Target, the energy transducer TonB: MRILSLLSISLLALSGCASKQEVYLTQSPIKVELQDLQDYWVQTSEDFRFSLKPHIDVPKIGGYVQINYLIDSNGEIFNPTIVESSPEGEWDLIALKALSKLEYVPSESNTLKIPVYVTSEISFQSR

Starting nanobody, numbered sequentially along the chain: QVQLVESGGALVQPGGSLRLSCAASGFTVRSRTMRWYRQAPGKEREWVAGIFGGSNIASYEDSVEGRFTISRDDARNTVYLQMNSLKPEDTAVYYCTKRRPVSPGGPLEYYWGQGTQVTVSS

Modelled complex:
Amino acid sequence: MRILSLLSISLLALSGCASKQEVYLTQSPIKVELQDLQDYWVQTSEDFRFSLKPHIDVPKIGGYVQINYLIDSNGEIFNPTIVESSPEGEWDLIALKALSKLEYVPSESNTLKIPVYVTSEISFQSR
Amino acid sequence: QVQLVESGGALVQPGGSLRLSCAASGFTVRSRTMRWYRQAPGKEREWVAGIFGGSNIASYEDSVEGRFTISRDDARNTVYLQMNSLKPEDTAVYYCTKRRPVSPGGPLEYYWGQGTQVTVSS
Repeated sequence: MRILSLLSISLLALSGCASKQEVYLTQSPIKVELQDLQDYWVQTSEDFRFSLKPHIDVPKIGGYVQINYLIDSNGEIFNPTIVESSPEGEWDLIALKALSKLEYVPSESNTLKIPVYVTSEISFQSR
Repeated sequence: QVQLVESGGALVQPGGSLRLSCAASGFTVRSRTMRWYRQAPGKEREWVAGIFGGSNIASYEDSVEGRFTISRDDARNTVYLQMNSLKPEDTAVYYCTKRRPVSPGGPLEYYWGQGTQVTVSS
């Protein structure tokens, strides 16, 4: 009905769709639970072997970090946000480093390259 | 058309500093995860640093953490690698990269620049 009202609200779409220039989206992202992520995006194994071993000087106490992020339609990770960590802050940088080394490709069934929001939990064992 | 042009490589003494630049065209560096790799003579390319698309959150390979800093300048569409406290083992050709579009089940591919040589001689 209103391309013009779209235009005026949207000065609108420039505004309403946020940072379109920064992400590649084939559709609006869907929220997925971590156990379902592999139906949409899978990690590659070769280079990630080094990235999936976030071995560092570990704090004496184990912990976890939960990170919410977007996987866009090209498998790029955007806007990682710490949702929760325990002990607070102790593992945050290590978890972000591990996340930054992940490389996602669309799963074979994700032919539309559906972008997703997911919260991952990275756990660290005490010794 | 995507292009990446690295510059700033030089011969420096151990302990010196360099800033590498990666001028990008055909895309906006703000909107993509950008990475630096290096390749020493006779060795495979190794990841050095990365910066997430849409943010300034960065990470580093263990051997350079605390010495190197990746950053970007959105106005110049350029990514930087500030390298401090350089060591002979940092001698390599340095490349910046960006992911190519991916296909379901397909392999990861990257756009690469031509590289810039960094030599740290004792």

All structures and binding changes here are computed predictions, not measurements.

The first variant combines S59D in CDR2 and P104H in CDR3. Binder S59 touches target K97 and hydrogen-bonds to S100, while P104 rests on target P106 and T111. The predicted outcome is a large loss of affinity. No reliable pose emerges, so neither mutation can be singled out, and the start remains the current lead.

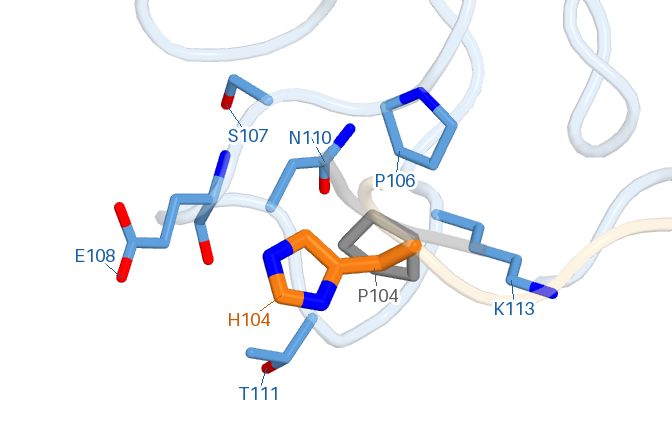
P104H near target P106 and T111, with the old side chain gray, the new one orange and target residues blue. The close-ups each come from a single predicted structure, whose polar contacts are dashed; the discussion ignores those that don't recur across predictions.

R30K changes a CDR1 arginine that grazes target E22. It leaves predicted binding about as it is. The lysine finds no lasting contact, suggesting that R30 contributes little in this pose.

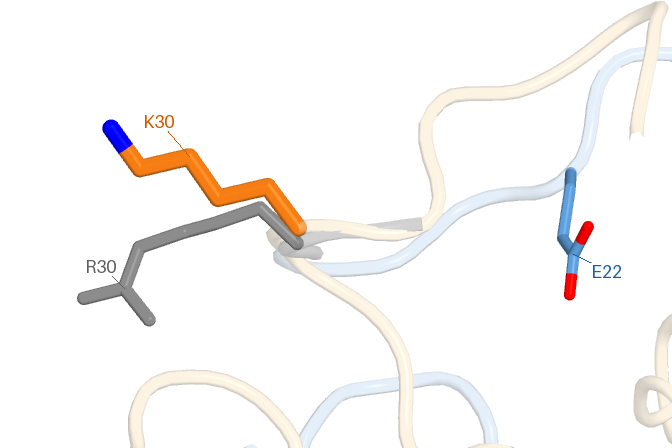
R30K beside target E22.

S31F and L108N replace a CDR1 serine lying against target E22 and a CDR3 leucine against target T44, E103 and V105. Modelled binding appears essentially unaffected. F31 still meets E22, while N108 keeps T44 and hydrogen-bonds to E103, perhaps offsetting the lost packing. Neither is kept.

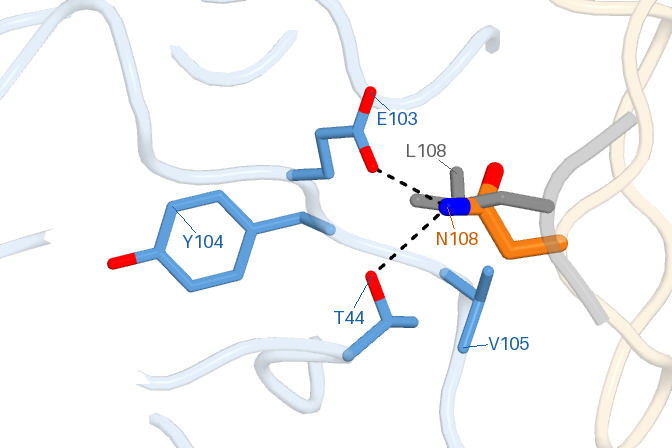
L108N among target T44, E103 and V105.

Next, L108N is paired with R99T. In CDR3, R99 forms a salt bridge with target E103, touches E76 and hydrogen-bonds to the backbone of N74 and Y104. The pair is predicted to impair binding severely. No dependable pose is found. Since L108N was tolerated alongside S31F, losing the arginine's polar network is the likelier cause.

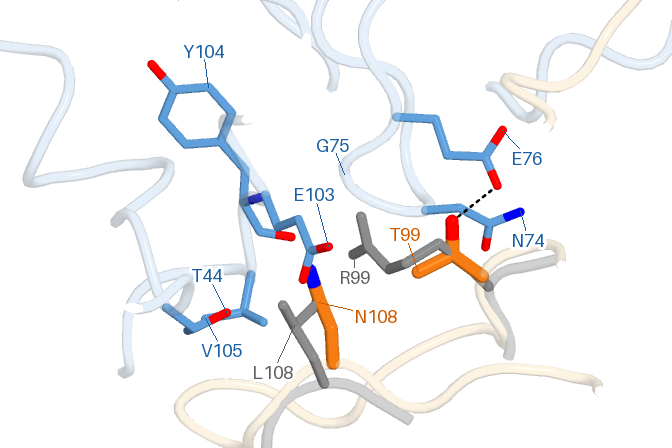
R99T and L108N near target N74, E76, E103 and Y104.

F52K alters a CDR2 ring seated on target I77, P80, L99 and S100. With it in the sequence, affinity is expected to be far lower. The binder cannot be placed with confidence, plausibly because burying a charge on this largely nonpolar patch is costly.

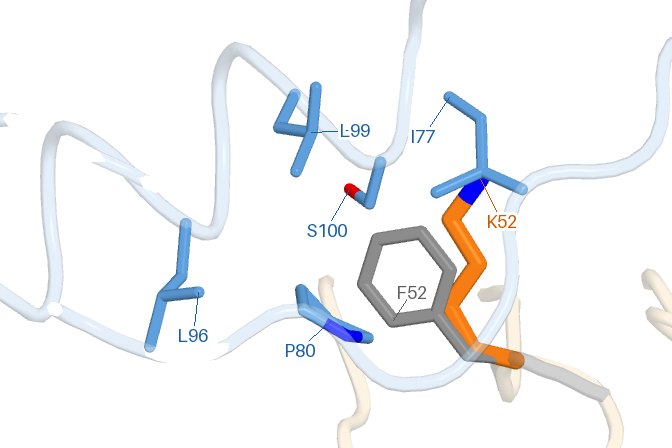
F52K laid onto the earlier pose, by target I77, P80, L99 and S100.

R35Y replaces a CDR1 arginine salt-bridged to target E103. Predicted affinity comes out far behind the current lead. The pose is uncertain, but a neutral ring cannot reproduce the charge pair, which may explain the drop.

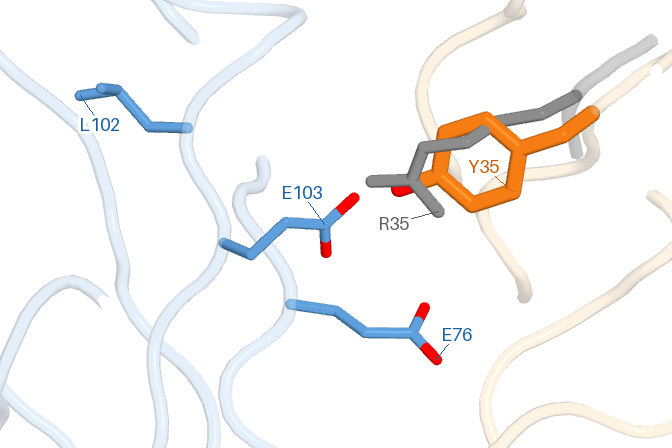
R35Y near target E76, L102 and E103.

R30V and S103R change binder residues that only brush target E22 and P106, respectively. The prediction is no real change in affinity. Both replacements stay just as peripheral, which probably explains the tolerance, and neither carries forward.

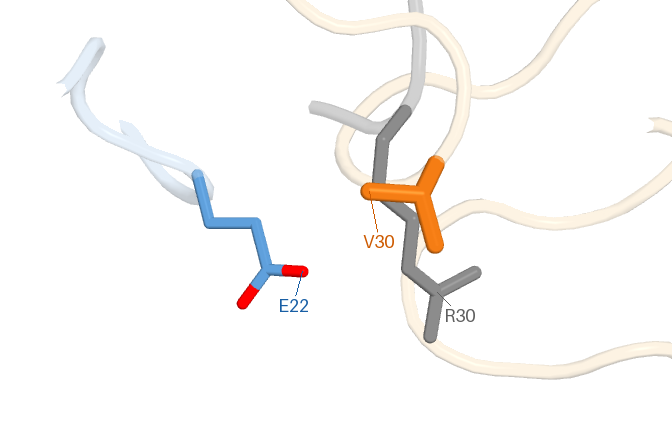
R30V beside target E22.

G53P and S103P put prolines in CDR2, where glycine skims target I77, F78 and N79, and in CDR3, at the edge of target P106. They strengthen predicted binding, making this the current lead. P53 settles against I77 and F78, while P103 stays marginal, and the binder's T33 backbone gains a hydrogen bond to target E76. Added packing or stiffer loops could be responsible, and neither proline is tested alone.

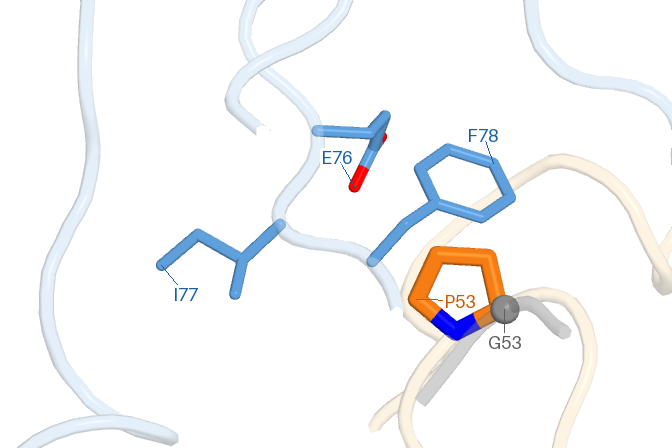
G53P against target E76, I77 and F78.

R32F and P53M replace a CDR1 arginine touching target E76 and the proline on target I77 and F78. In the model they enhance binding, and the variant becomes the current lead. The pose shifts, with F32 reaching target E22 and E76, and M53 reaching F78 and P80. Binder I57 and S59 gain packing on the target helix, which may outweigh the loss of T33's hydrogen bonds to target E76.

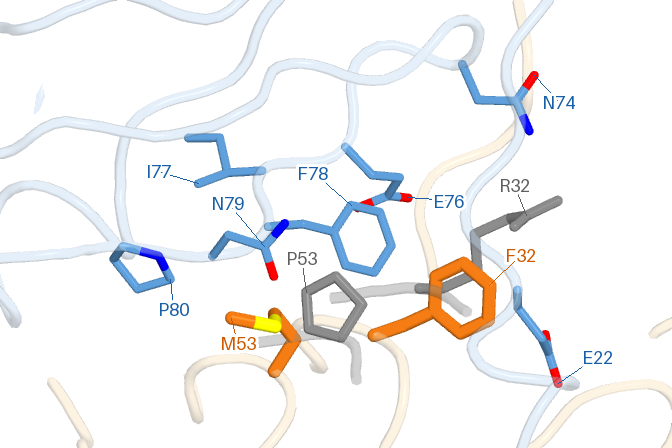
R32F and P53M near target E22, E76, F78 and P80.

F27Y and S59I come next. Binder F27 has no persistent contact, whereas S59 hydrogen-bonds to target S100 and touches K101. The pair is predicted to impair binding. Y27 stays uninvolved, and I59 lies against target L96 and K97 in a shifted pose. Losing the serine hydroxyl is a plausible cause, though it is not isolated.

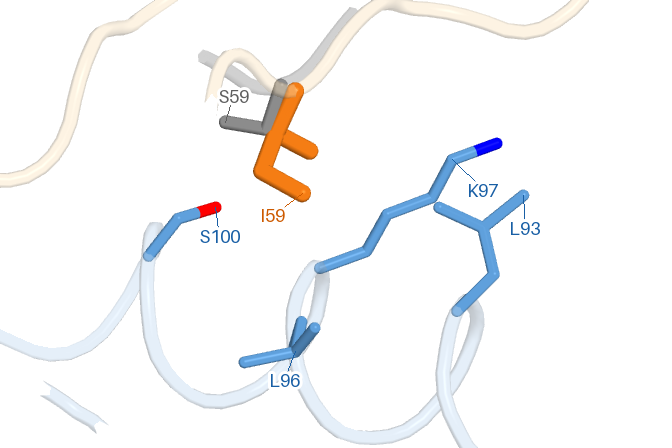
S59I near target L96, K97 and S100, with the old binder laid onto the new pose.

F32Y and M53P change the ring on target E22 and E76 and the methionine on target F78 and P80. Once both are in, expected affinity is higher, and this becomes the current lead. Y32 meets target N74 and E76, and P53 returns to I77 and F78. Binder R30 gains a salt bridge to target E22, S31 a hydrogen bond to its backbone, and T33 a backbone bond to target E76. These polar contacts may explain the gain. Proline and methionine have now each prevailed at 53, with different partners at 32.

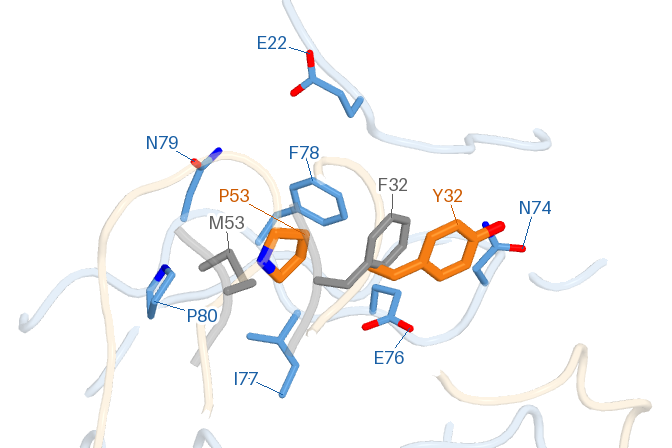
F32Y and M53P near target N74, E76, I77 and F78.

P53V alone replaces that proline on target I77 and F78. Modelled affinity falls far behind the current lead. Valine retains only F78, while binder S31 and T33 lose the hydrogen bonds just gained and Y32 leaves target N74. The beta-branched residue may seat CDR2 in a way that unsettles CDR1.

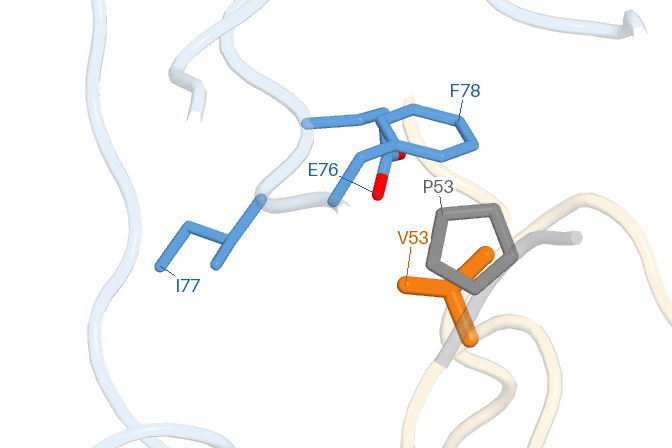
P53V beside target I77 and F78.

F52L exchanges the ring on target I77, P80, L99 and S100 for a smaller hydrophobe. The predicted outcome is a gain of affinity, and the variant becomes the current lead. L52 keeps I77 and S100, while binder S55 reaches target P80 and I57 reaches target L96. Leucine may let its neighbours settle closer, although binder Y60 and D62 lose their bonds to target K97.

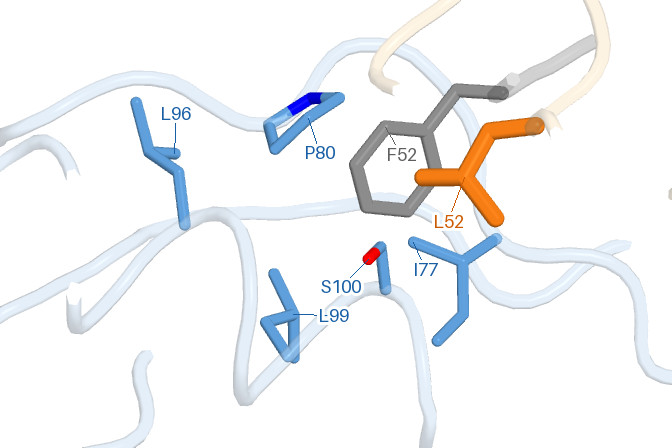
F52L among target I77, P80, L96 and S100.

L52V and L108I alter two leucines, one on target I77 and S100, the other on target T44, E103 and V105. They weaken predicted binding. I108 keeps the same partners, but V52 loses I77, and binder S59 loses its hydrogen bond to S100. Valine may be too short, though the mutations are not separated.

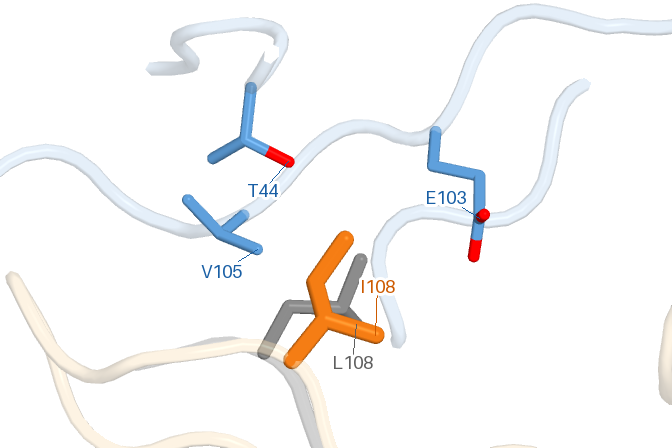
L108I among target T44, E103 and V105.

P53M and P104S replace prolines now resting on target F78 and on target E108, N110 and T111, respectively. Modelled binding is greatly impaired. M53 spreads over target I77, F78 and P80, and S104 touches target P106 and bonds to the N110 backbone. However, binder R30 loses target E22 and Y32 loses target N74. The new contacts may not repay the disturbance to CDR1, and either mutation could be responsible.

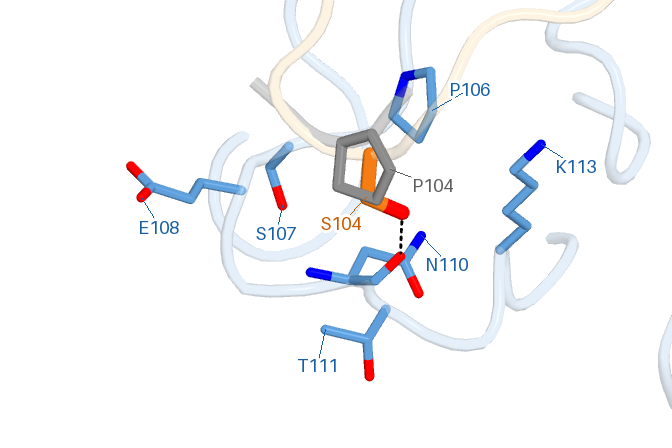
P104S by target P106, E108, N110 and T111.

R99I removes an arginine that now hydrogen-bonds to the backbone of target Y104. It is predicted to impair binding sharply. I99 merely touches target E76. Its side chain cannot donate a hydrogen bond or complement the nearby acidic residues, which probably accounts for the loss.

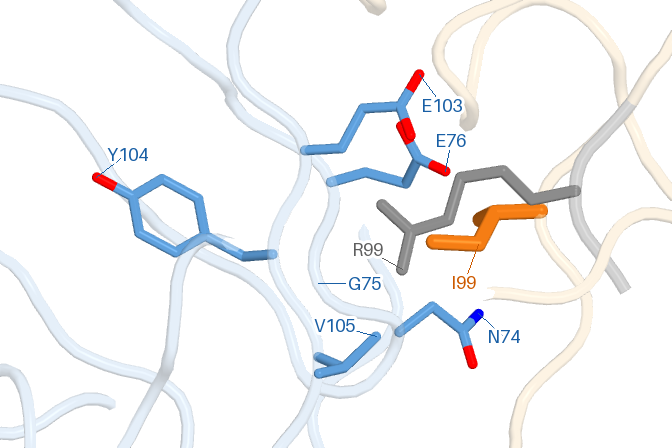
R99I near target E76, E103 and Y104.

L52V and G54Y change the leucine on target I77 and S100 and a CDR2 glycine grazing target E22 and F78. With both in place, expected affinity is much lower. Y54 lies against target K20, Q21 and F78 and bonds to the backbone of K20 and E22, but binder R30 and S31 lose their bonds to E22. V52 again loses I77. The tyrosine may displace CDR1, adding to the cost of the shorter valine.

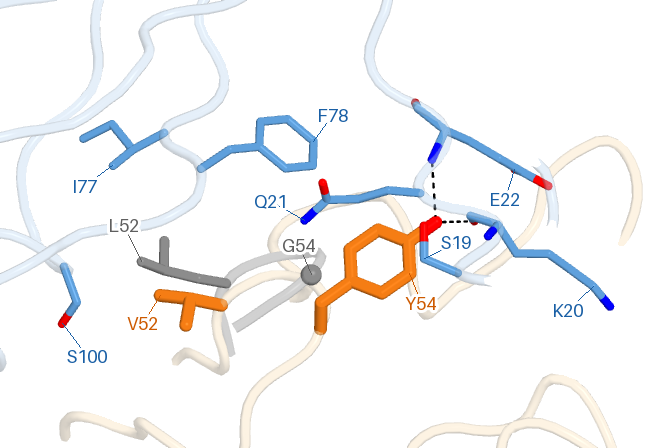
L52V and G54Y near target K20, E22, I77, F78 and S100.

The best design overall is the F52L variant, predicted to bind far better than the start and differing from it by R32Y, F52L, G53P and S103P: QVQLVESGGALVQPGGSLRLSCAASGFTVRSYTMRWYRQAPGKEREWVAGILPGSNIASYEDSVEGRFTISRDDARNTVYLQMNSLKPEDTAVYYCTKRRPVPPGGPLEYYWGQGTQVTVSS

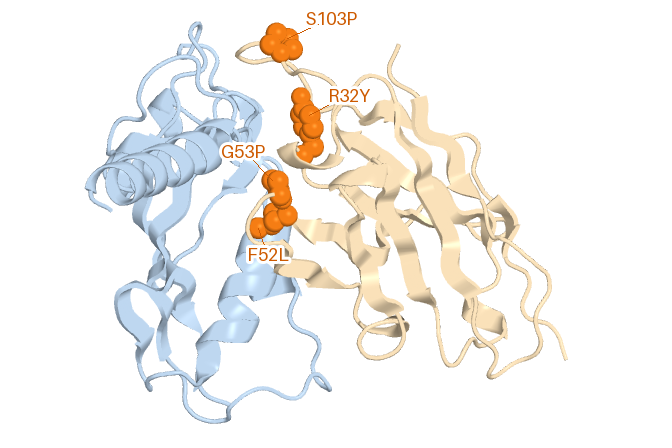
The final complex, with the target pale blue, the binder pale orange and side chains that differ from the start as orange spheres.

Against TonB, the predictions favor a nonpolar CDR2 patch flanked by polar contacts. Binder position 52 does best with leucine, which reaches target I77, and 53 with proline on target F78, at least alongside Y32 on target N74 and E76. They favor arginine at binder 35, paired with target E103, and at 99, bonded to the target backbone. The best design also keeps R30 and S31 on target E22, T33 on target E76, the S59 hydroxyl on target S100 and P104 against the target loop around T111. Binder 103 tolerates varied side chains, as does 30 in the starting pose.

The predictions disfavor lysine at 52, valine at 53 and uncharged replacements at 35 or 99. Less certainly, because they come in pairs, they also disfavor valine at 52, bulk at 54 and replacing S59 or P104.